# Side-chain changes in a minibinder against a TetR domain protein

Target sequence: MDLPEDLVAFSRDRVAAVAEFPDHFALVRTLEAEVTRIPPPVLEEWLAAGPQSAHRRLAPYLQRIADRGLLAFDDAEQAADHFNLLTITPVLQRSFYGVIPLPQAAADQIIVSGVRAFLRLYGA

Starting binder, 79 residues: SKEEAKLYSDIRHRAFEEMAKKASPEDFRAVYLAYANYFIRTGVVDAAGEARLNAVDPNDPDYAVKAFKLLLEILDELH

This is the structural model for those sequences.
Amino acid sequence: MDLPEDLVAFSRDRVAAVAEFPDHFALVRTLEAEVTRIPPPVLEEWLAAGPQSAHRRLAPYLQRIADRGLLAFDDAEQAADHFNLLTITPVLQRSFYGVIPLPQAAADQIIVSGVRAFLRLYGA
Amino acid sequence: SKEEAKLYSDIRHRAFEEMAKKASPEDFRAVYLAYANYFIRTGVVDAAGEARLNAVDPNDPDYAVKAFKLLLEILDELH
């Protein structure tokens, strides 16, 4: 396992999904743009489903890496949340969920920087 | 992947169902129009898909429910 490269590859795959699934990311953007028309219980359910879907794959993956002694944290869900906020979220925000194309090099720079920061926080 | 397409389809169908139950008809219609118009403007929904959506009668009291459901079917067909 090359941990930095594996984490970068995971993030690249998640970012590539924006181009592959414009219908999903347009839904995210539409809910945000129309937020005043959306009943709060619907927004709450949407927020719970979104983070929970991301953590469903990522948190157990990070826990397996920690079990191998390569990461250290008290809370795998929190580590996954920090990972997403450091890598994937900035790319989505800068590209407006795919509306404004972000060049590959700019996205990669964000992801690599985020992985480095994550490993400074959680690397063992 | 087909697993990821299924996940995203389930998410948008669930959002549709919750909005249909809990939002006002006017707000539900406005959200539908914003969502659908994006796909038409960007060409993700092509002229044939647009024609299918336009065939739904805008004076039908169930217009937005019928049109939104049809949009989800069209989007599912893309994957």
């Amino acid at each position: 396992m090359d941990l930095p490269e594996d984490l970068v590859a995971f993030s690249r795959d998640r970012v590539a999904a924006v181009a592959e699934f414009p219908d999903h990311f347009a839904l995210v953007r539409t809910l945000e743009a129309e937020v005043t028309r959306i009943p709060p219980p619907v927004l709450e359910e949407w927020l719970a489903a979104g983070p929970q879907s991301a953590h469903r794959r990522l948190a157990p993956y990070l826990q397996r890496i920690a079990d191998r002694g390569l990461l250290a944290f008290d809370d795998a869900e929190q580590a996954a949340d920090h990972f997403n906020l450091l890598t994937i979220t900035p790319v989505l925000q800068r590209s407006f969920y795919g509306v404004i194309p972000l060049p590959q090099a700019a996205a990669d720079q964000i992801i690599v920087s985020g992985v480095r920061a994550f490993l400074r926080l959680y690397g063992a | 992947s087909k697993e990821e397409a299924k996940l995203y389809s389930d998410i948008r169908h669930r959002a549709f169902e919750e909005m249909a139950k809990k939002a006002s008809p006017e707000d539900f219609r406005a959200v539908y129009l914003a969502y659908a118009n994006y796909f038409i403007r960007t060409g993700v929904v092509d002229a044939a898909g647009e024609a299918r959506l336009n065939a739904v009668d805008p004076n039908d009291p169930d217009y937005a429910v019928k049109a939104f459901k049809l949009l989800l079917e069209i989007l599912d067909e893309l994957h």

The target is a transcriptional regulator TetR C-terminal Proteobacteria type domain-containing protein from Actinomycetes. The site is mostly helical, mixing nonpolar residues such as F21, V42 and W46 with charged ones such as D23, R29, R37 and E45. The binder meets it mainly through its first two helices. Every structure and outcome described here comes from computational prediction, with no binding measurements behind it.

Each round mutates the best design so far, initially the starting binder, and is compared with it. Mutations always refer to the binder.

1. Y8I/A30E changes both interface helices. Binder Y8, in helix 1, rests against target F21 and H24, while binder A30, in helix 2, touches target R37. The pair is predicted to be severely damaging, and no reliable bound arrangement emerges. Losing the aromatic ring or crowding the alanine's position could each be responsible.

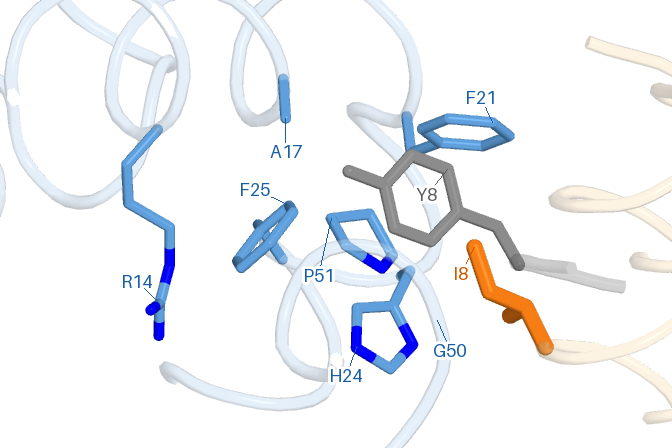
Y8I is shown near target F21, H24 and F25, with the old side chain gray, the new one orange and target residues blue. Here and below, any dashes link polar atoms that lie close in one sampled model; a bond that most other predictions lack is treated as absent in the text.

2. E4I/E18I replaces two helix 1 glutamates. Binder E4 touches target F21 and lies near the like-charged target E20; binder E18 touches target V42 and E45. The prediction is that this is damaging. Both isoleucines keep the packing and remove the charge conflicts, but binder M19 loses target V42, and binder K22 and A23 lose target P39. That loosening may outweigh a new salt bridge from binder K22 to target E45.

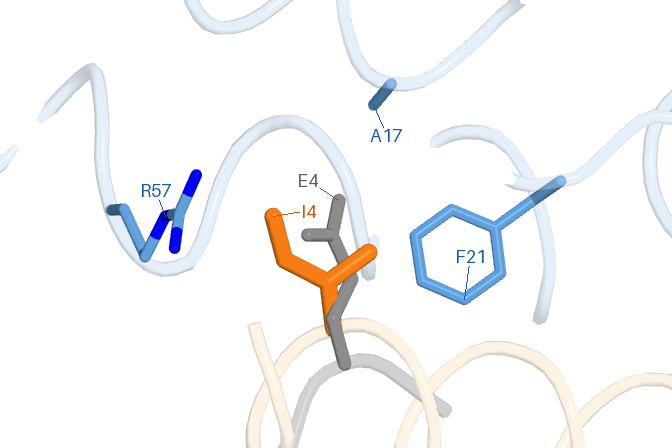
E4I is shown with target A17, F21 and R57.

3. Y8F/R14Q removes the hydroxyl from the ring lying against target F21 and H24, and neutralizes the helix 1 arginine that forms a salt bridge with target E45. Together they are predicted to be highly damaging. The binder cannot be placed with confidence. The missing salt bridge is a plausible cause, though this round cannot separate the mutations.

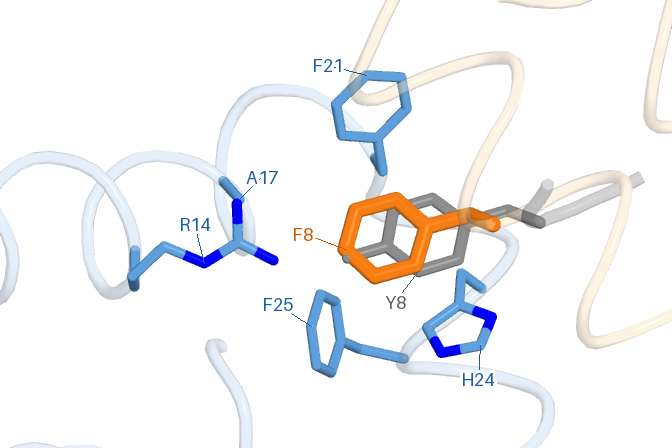
Y8F appears beside target F21, H24 and F25.

4. R12F acts alone on the helix 1 arginine that pairs with target D23. A strongly damaging effect is predicted, with no dependable model of the complex. Phenylalanine offers neither positive charge nor hydrogen bond donors to a carboxylate, which suggests that this salt bridge is an anchor.

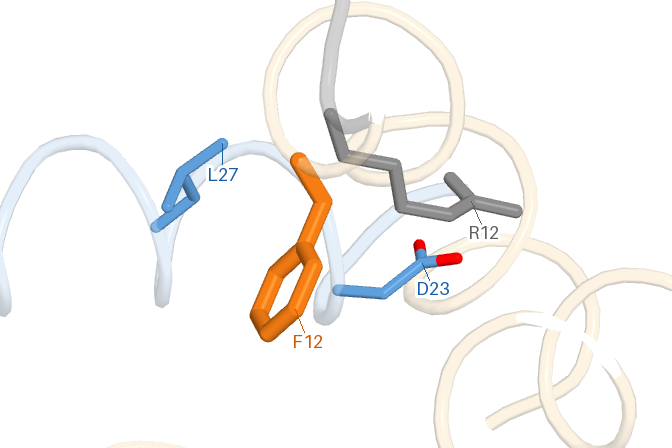
R12F is overlaid on the earlier design's pose, next to target D23 and L27.

5. In I11V/D27L, binder I11 of helix 1 starts against target H24 and W46, and binder D27 of helix 2 starts in a salt bridge with target R37. This combination is predicted to be very damaging, leaving the binding geometry uncertain. Valine may fill the space by the rings less well, and leucine cannot pair with arginine's charge.

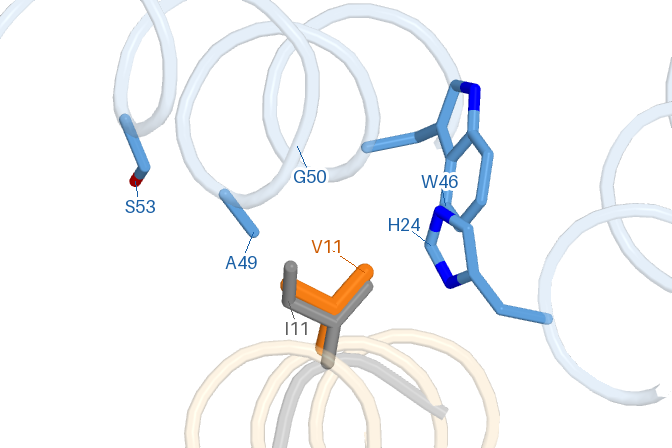
I11V is drawn with target H24, W46 and A49.

6. Y8F/K22Y revisits the ring beside target F21 and H24 and replaces a lysine, at the end of helix 1, that touches target P39 and V42. The pair is predicted to be tolerated, with essentially no change, and is not carried forward. Binder F8 keeps both ring contacts, while binder Y22 keeps the lysine's partners and adds target P41. The hydroxyl at position 8 thus looks dispensable, pointing toward R14Q in round 3, unless K22Y compensates here.

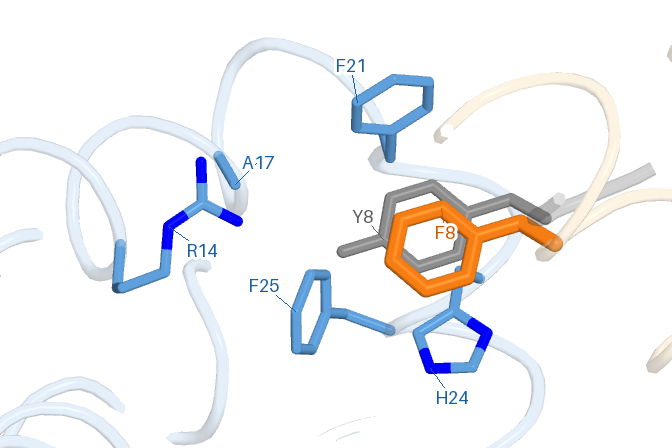
Y8F is shown among target A17, F21, H24 and F25.

7. R12M/E18A removes the binder's salt bridge to target D23 and shortens the glutamate beside target V42 and E45. The result is predicted to be severely damaging, and the modelled placement is unreliable. Since R12F alone fares similarly, losing the arginine is the likelier explanation.

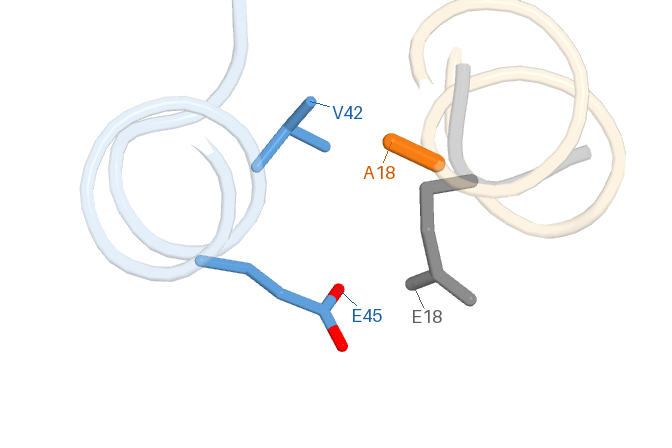
E18A is superimposed on the earlier design's pose, beside target V42 and E45.

8. E18L changes only the glutamate that touches target V42 and the like-charged target E45. It is predicted to be strongly damaging. No trustworthy complex results, and the original contacts do not explain why. Evidently, removing a charge conflict does not guarantee a gain.

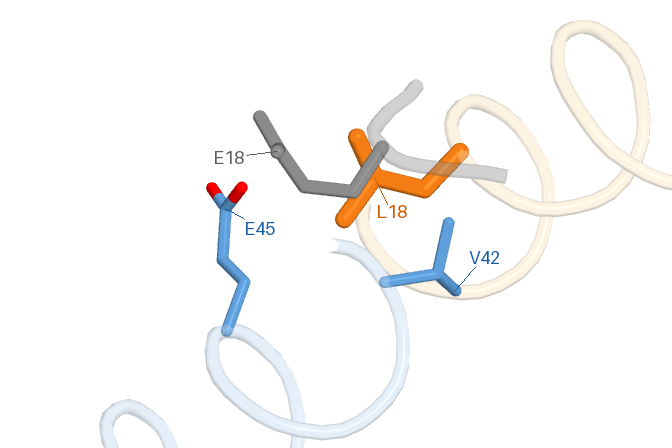
E18L is shown with target V42 and E45.

9. D27Q puts a neutral amide in place of the aspartate paired with target R37. The predicted effect is highly damaging, with the binder's position unresolved. Glutamine can still form hydrogen bonds, so polarity alone seems insufficient; its missing charge or extra length could matter.

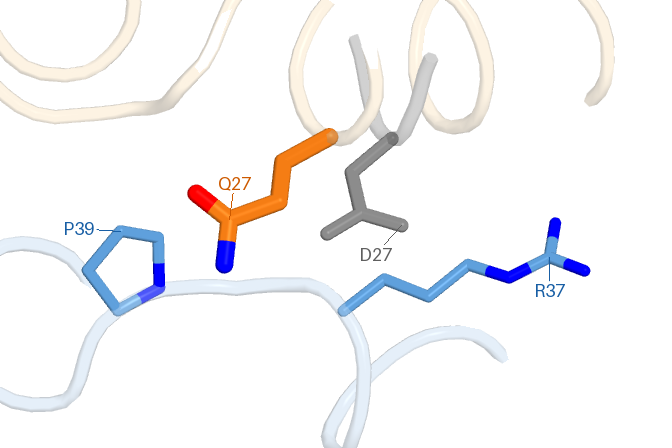
D27Q appears near target R37 and P39.

10. Y8E/M19G alters two helix 1 residues: the tyrosine against target F21 and H24, and the methionine against target I38 and V42. Prediction marks the pair as very damaging and yields no convincing bound structure. Both mutations remove nonpolar surface, and glycine tends to weaken helices, so several causes are possible.

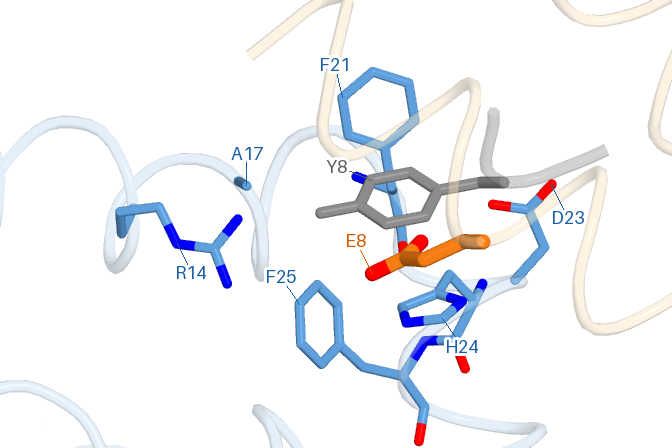
Y8E is laid onto the earlier design's pose, near target F21, D23 and H24.

11. D27E keeps the negative charge facing target R37 and lengthens the side chain by one methylene. This is predicted to be severely damaging, and the complex is again uncertain. Alongside D27Q, it suggests that the salt bridge depends on aspartate's particular reach.

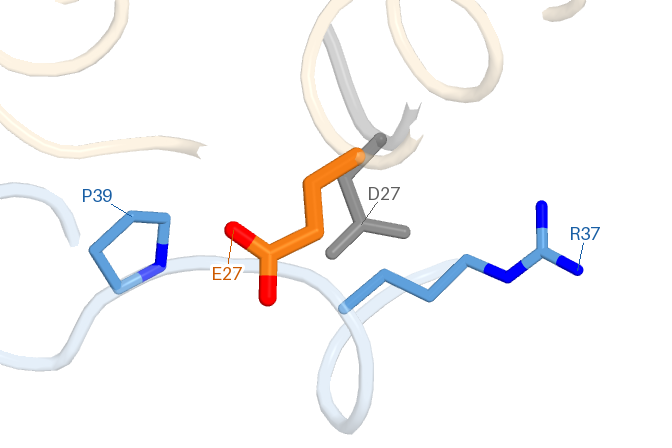
D27E is drawn beside target R37 and P39.

12. S1Y/A30W enlarges two small residues. Binder S1, at the chain's start, makes a backbone hydrogen bond to target E20, and binder A30 touches target R37. The mutations are predicted to be damaging. The new contacts cannot be read reliably, but tryptophan might crowd the arginine that binder D27 pairs with.

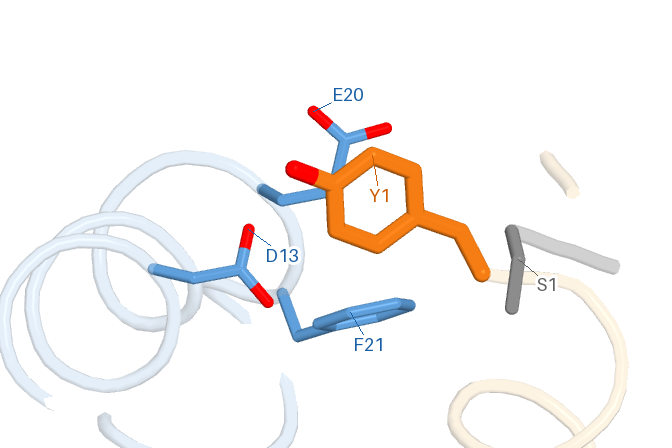
S1Y is shown with target D13, E20 and F21.

13. Y38D replaces a helix 2 tyrosine that lies against target A26, R29 and V99. It is predicted to be advantageous and is carried forward in the best design so far. Binder D38 still touches target A26 and now forms a salt bridge with target R29, while binder V44 gains contact with target P22. Matching the arginine's charge appears to be worth more than the ring's packing.

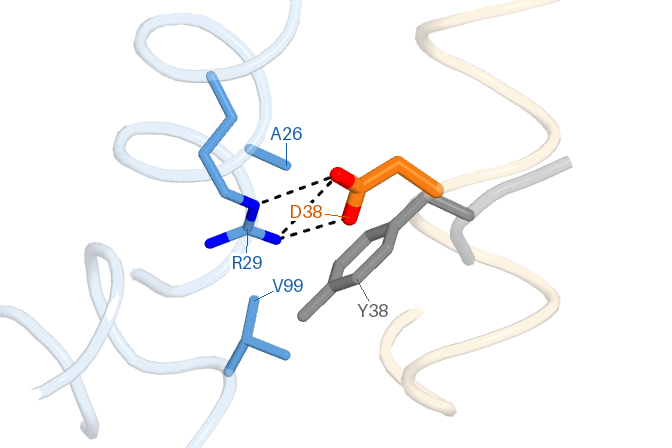
Y38D appears with target A26, R29 and V99.

14. S1Y/V44Q, made on the Y38D design, changes the serine whose backbone bonds to target E20 and the loop valine touching target P22. A strongly damaging outcome is predicted. Binder Y1 rests on target E20 and F21 without that hydrogen bond, binder Q44 still touches target P22, and binder E4 gains a salt bridge to target R57. The lost bond or a polar amide against proline may contribute, but the contacts hardly explain so large a drop.

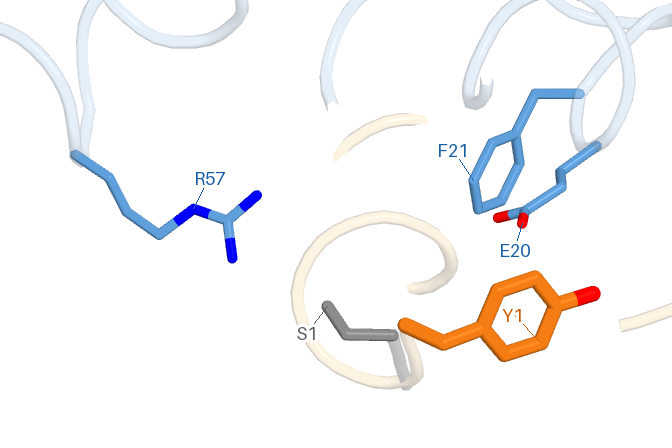
S1Y is drawn near target E20, F21 and R57.

15. E18A/F39L trims the glutamate beside target V42 and E45 and the helix 2 phenylalanine against target D23 and A26. The pair is predicted to be advantageous, and both join Y38D in the best design so far. Binder A18 keeps target V42 without the charge conflict, binder L39 keeps both partners, and binder V44 now also reaches target D23. Alanine may relieve repulsion without the bulk of leucine or isoleucine at position 18, and the smaller residue 39 may let the loop settle closer. Neither mutation can be credited alone.

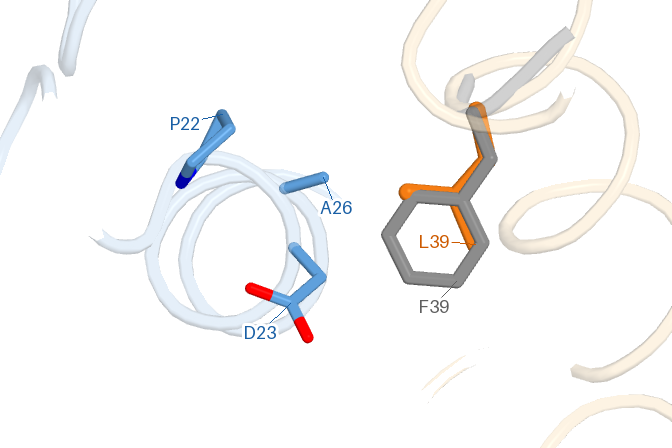
F39L is shown beside target P22, D23 and A26.

16. L7T replaces a helix 1 leucine that rests on target S53. It is predicted to be tolerated, making no appreciable difference, and is not kept. Threonine only grazes the serine, which suggests that this contact contributes little.

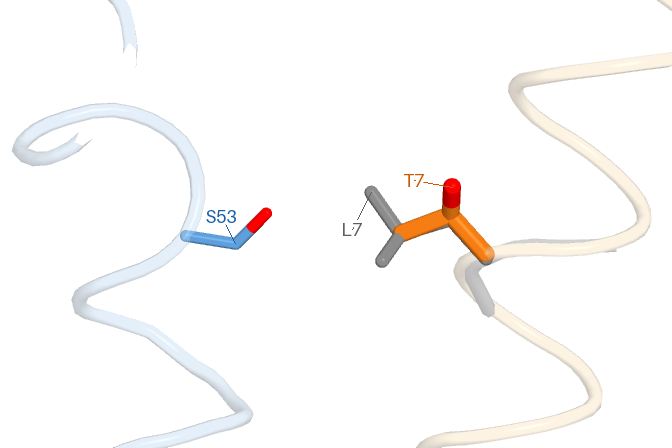
L7T appears next to target S53.

17. A23W/A34K enlarges a loop alanine touching target P39 and a helix 2 alanine touching target E34. The combination is predicted to be damaging and is set aside. Binder W23 spreads over target L31, R37, I38, P39 and V42 and hydrogen bonds to the backbone of target R37. Binder K34 forms a salt bridge with target E34 but sits near the positive target R37. Meanwhile, binder A18 and M19 lose their packing on the target, so displaced neighbors or repulsion may outweigh the additions.

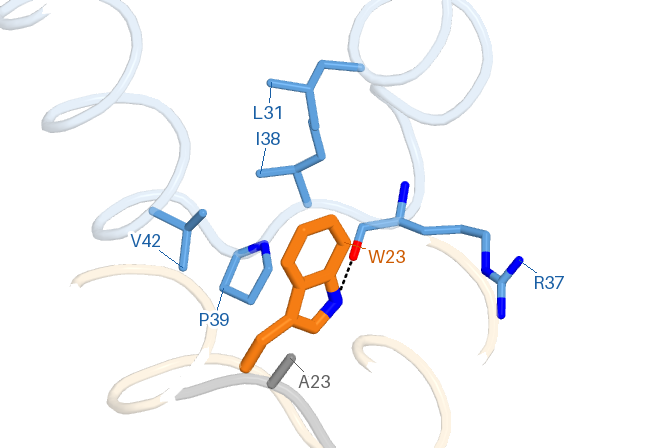
A23W is shown among target L31, R37, I38, P39 and V42.

The best design overall carries E18A/Y38D/F39L, a combination predicted to be highly advantageous relative to the start, and its interface is modelled with confidence.

Final sequence: SKEEAKLYSDIRHRAFEAMAKKASPEDFRAVYLAYANDLIRTGVVDAAGEARLNAVDPNDPDYAVKAFKLLLEILDELH

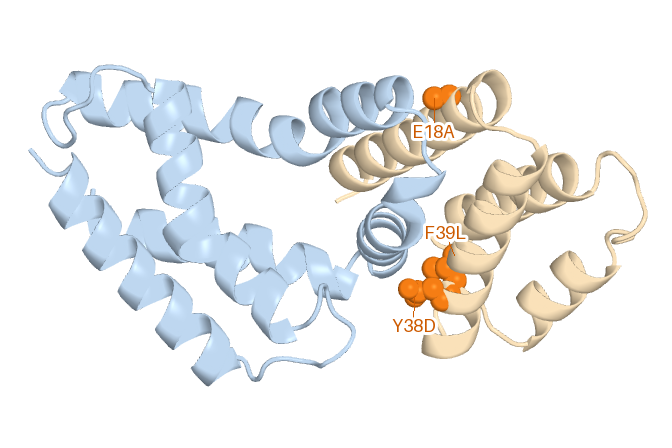
The final complex has the target in pale blue and the binder in pale orange, with side chains that differ from the start as orange spheres.

Against this target, the predictions favor well-placed opposite charges: binder R12 for target D23, binder D27 for target R37, and binder D38 for target R29. At position 27, even glutamate is a poor substitute. The favored packing uses an aromatic ring at binder position 8 against target F21 and H24, binder I11 against target H24 and W46, and binder M19 against target I38 and V42, although these positions are tested only in pairs. Alanine at binder position 18 and leucine at 39 are favored together, while positions 7 and 22 appear to allow some variation.

The predictions argue against removing binder R12 or D27 and against a branched nonpolar residue at position 18. More tentatively, they disfavor neutralizing binder R14, making binder V44 polar, or enlarging the small binder residues at 1, 23, 30 and 34, even where the larger side chain adds contacts.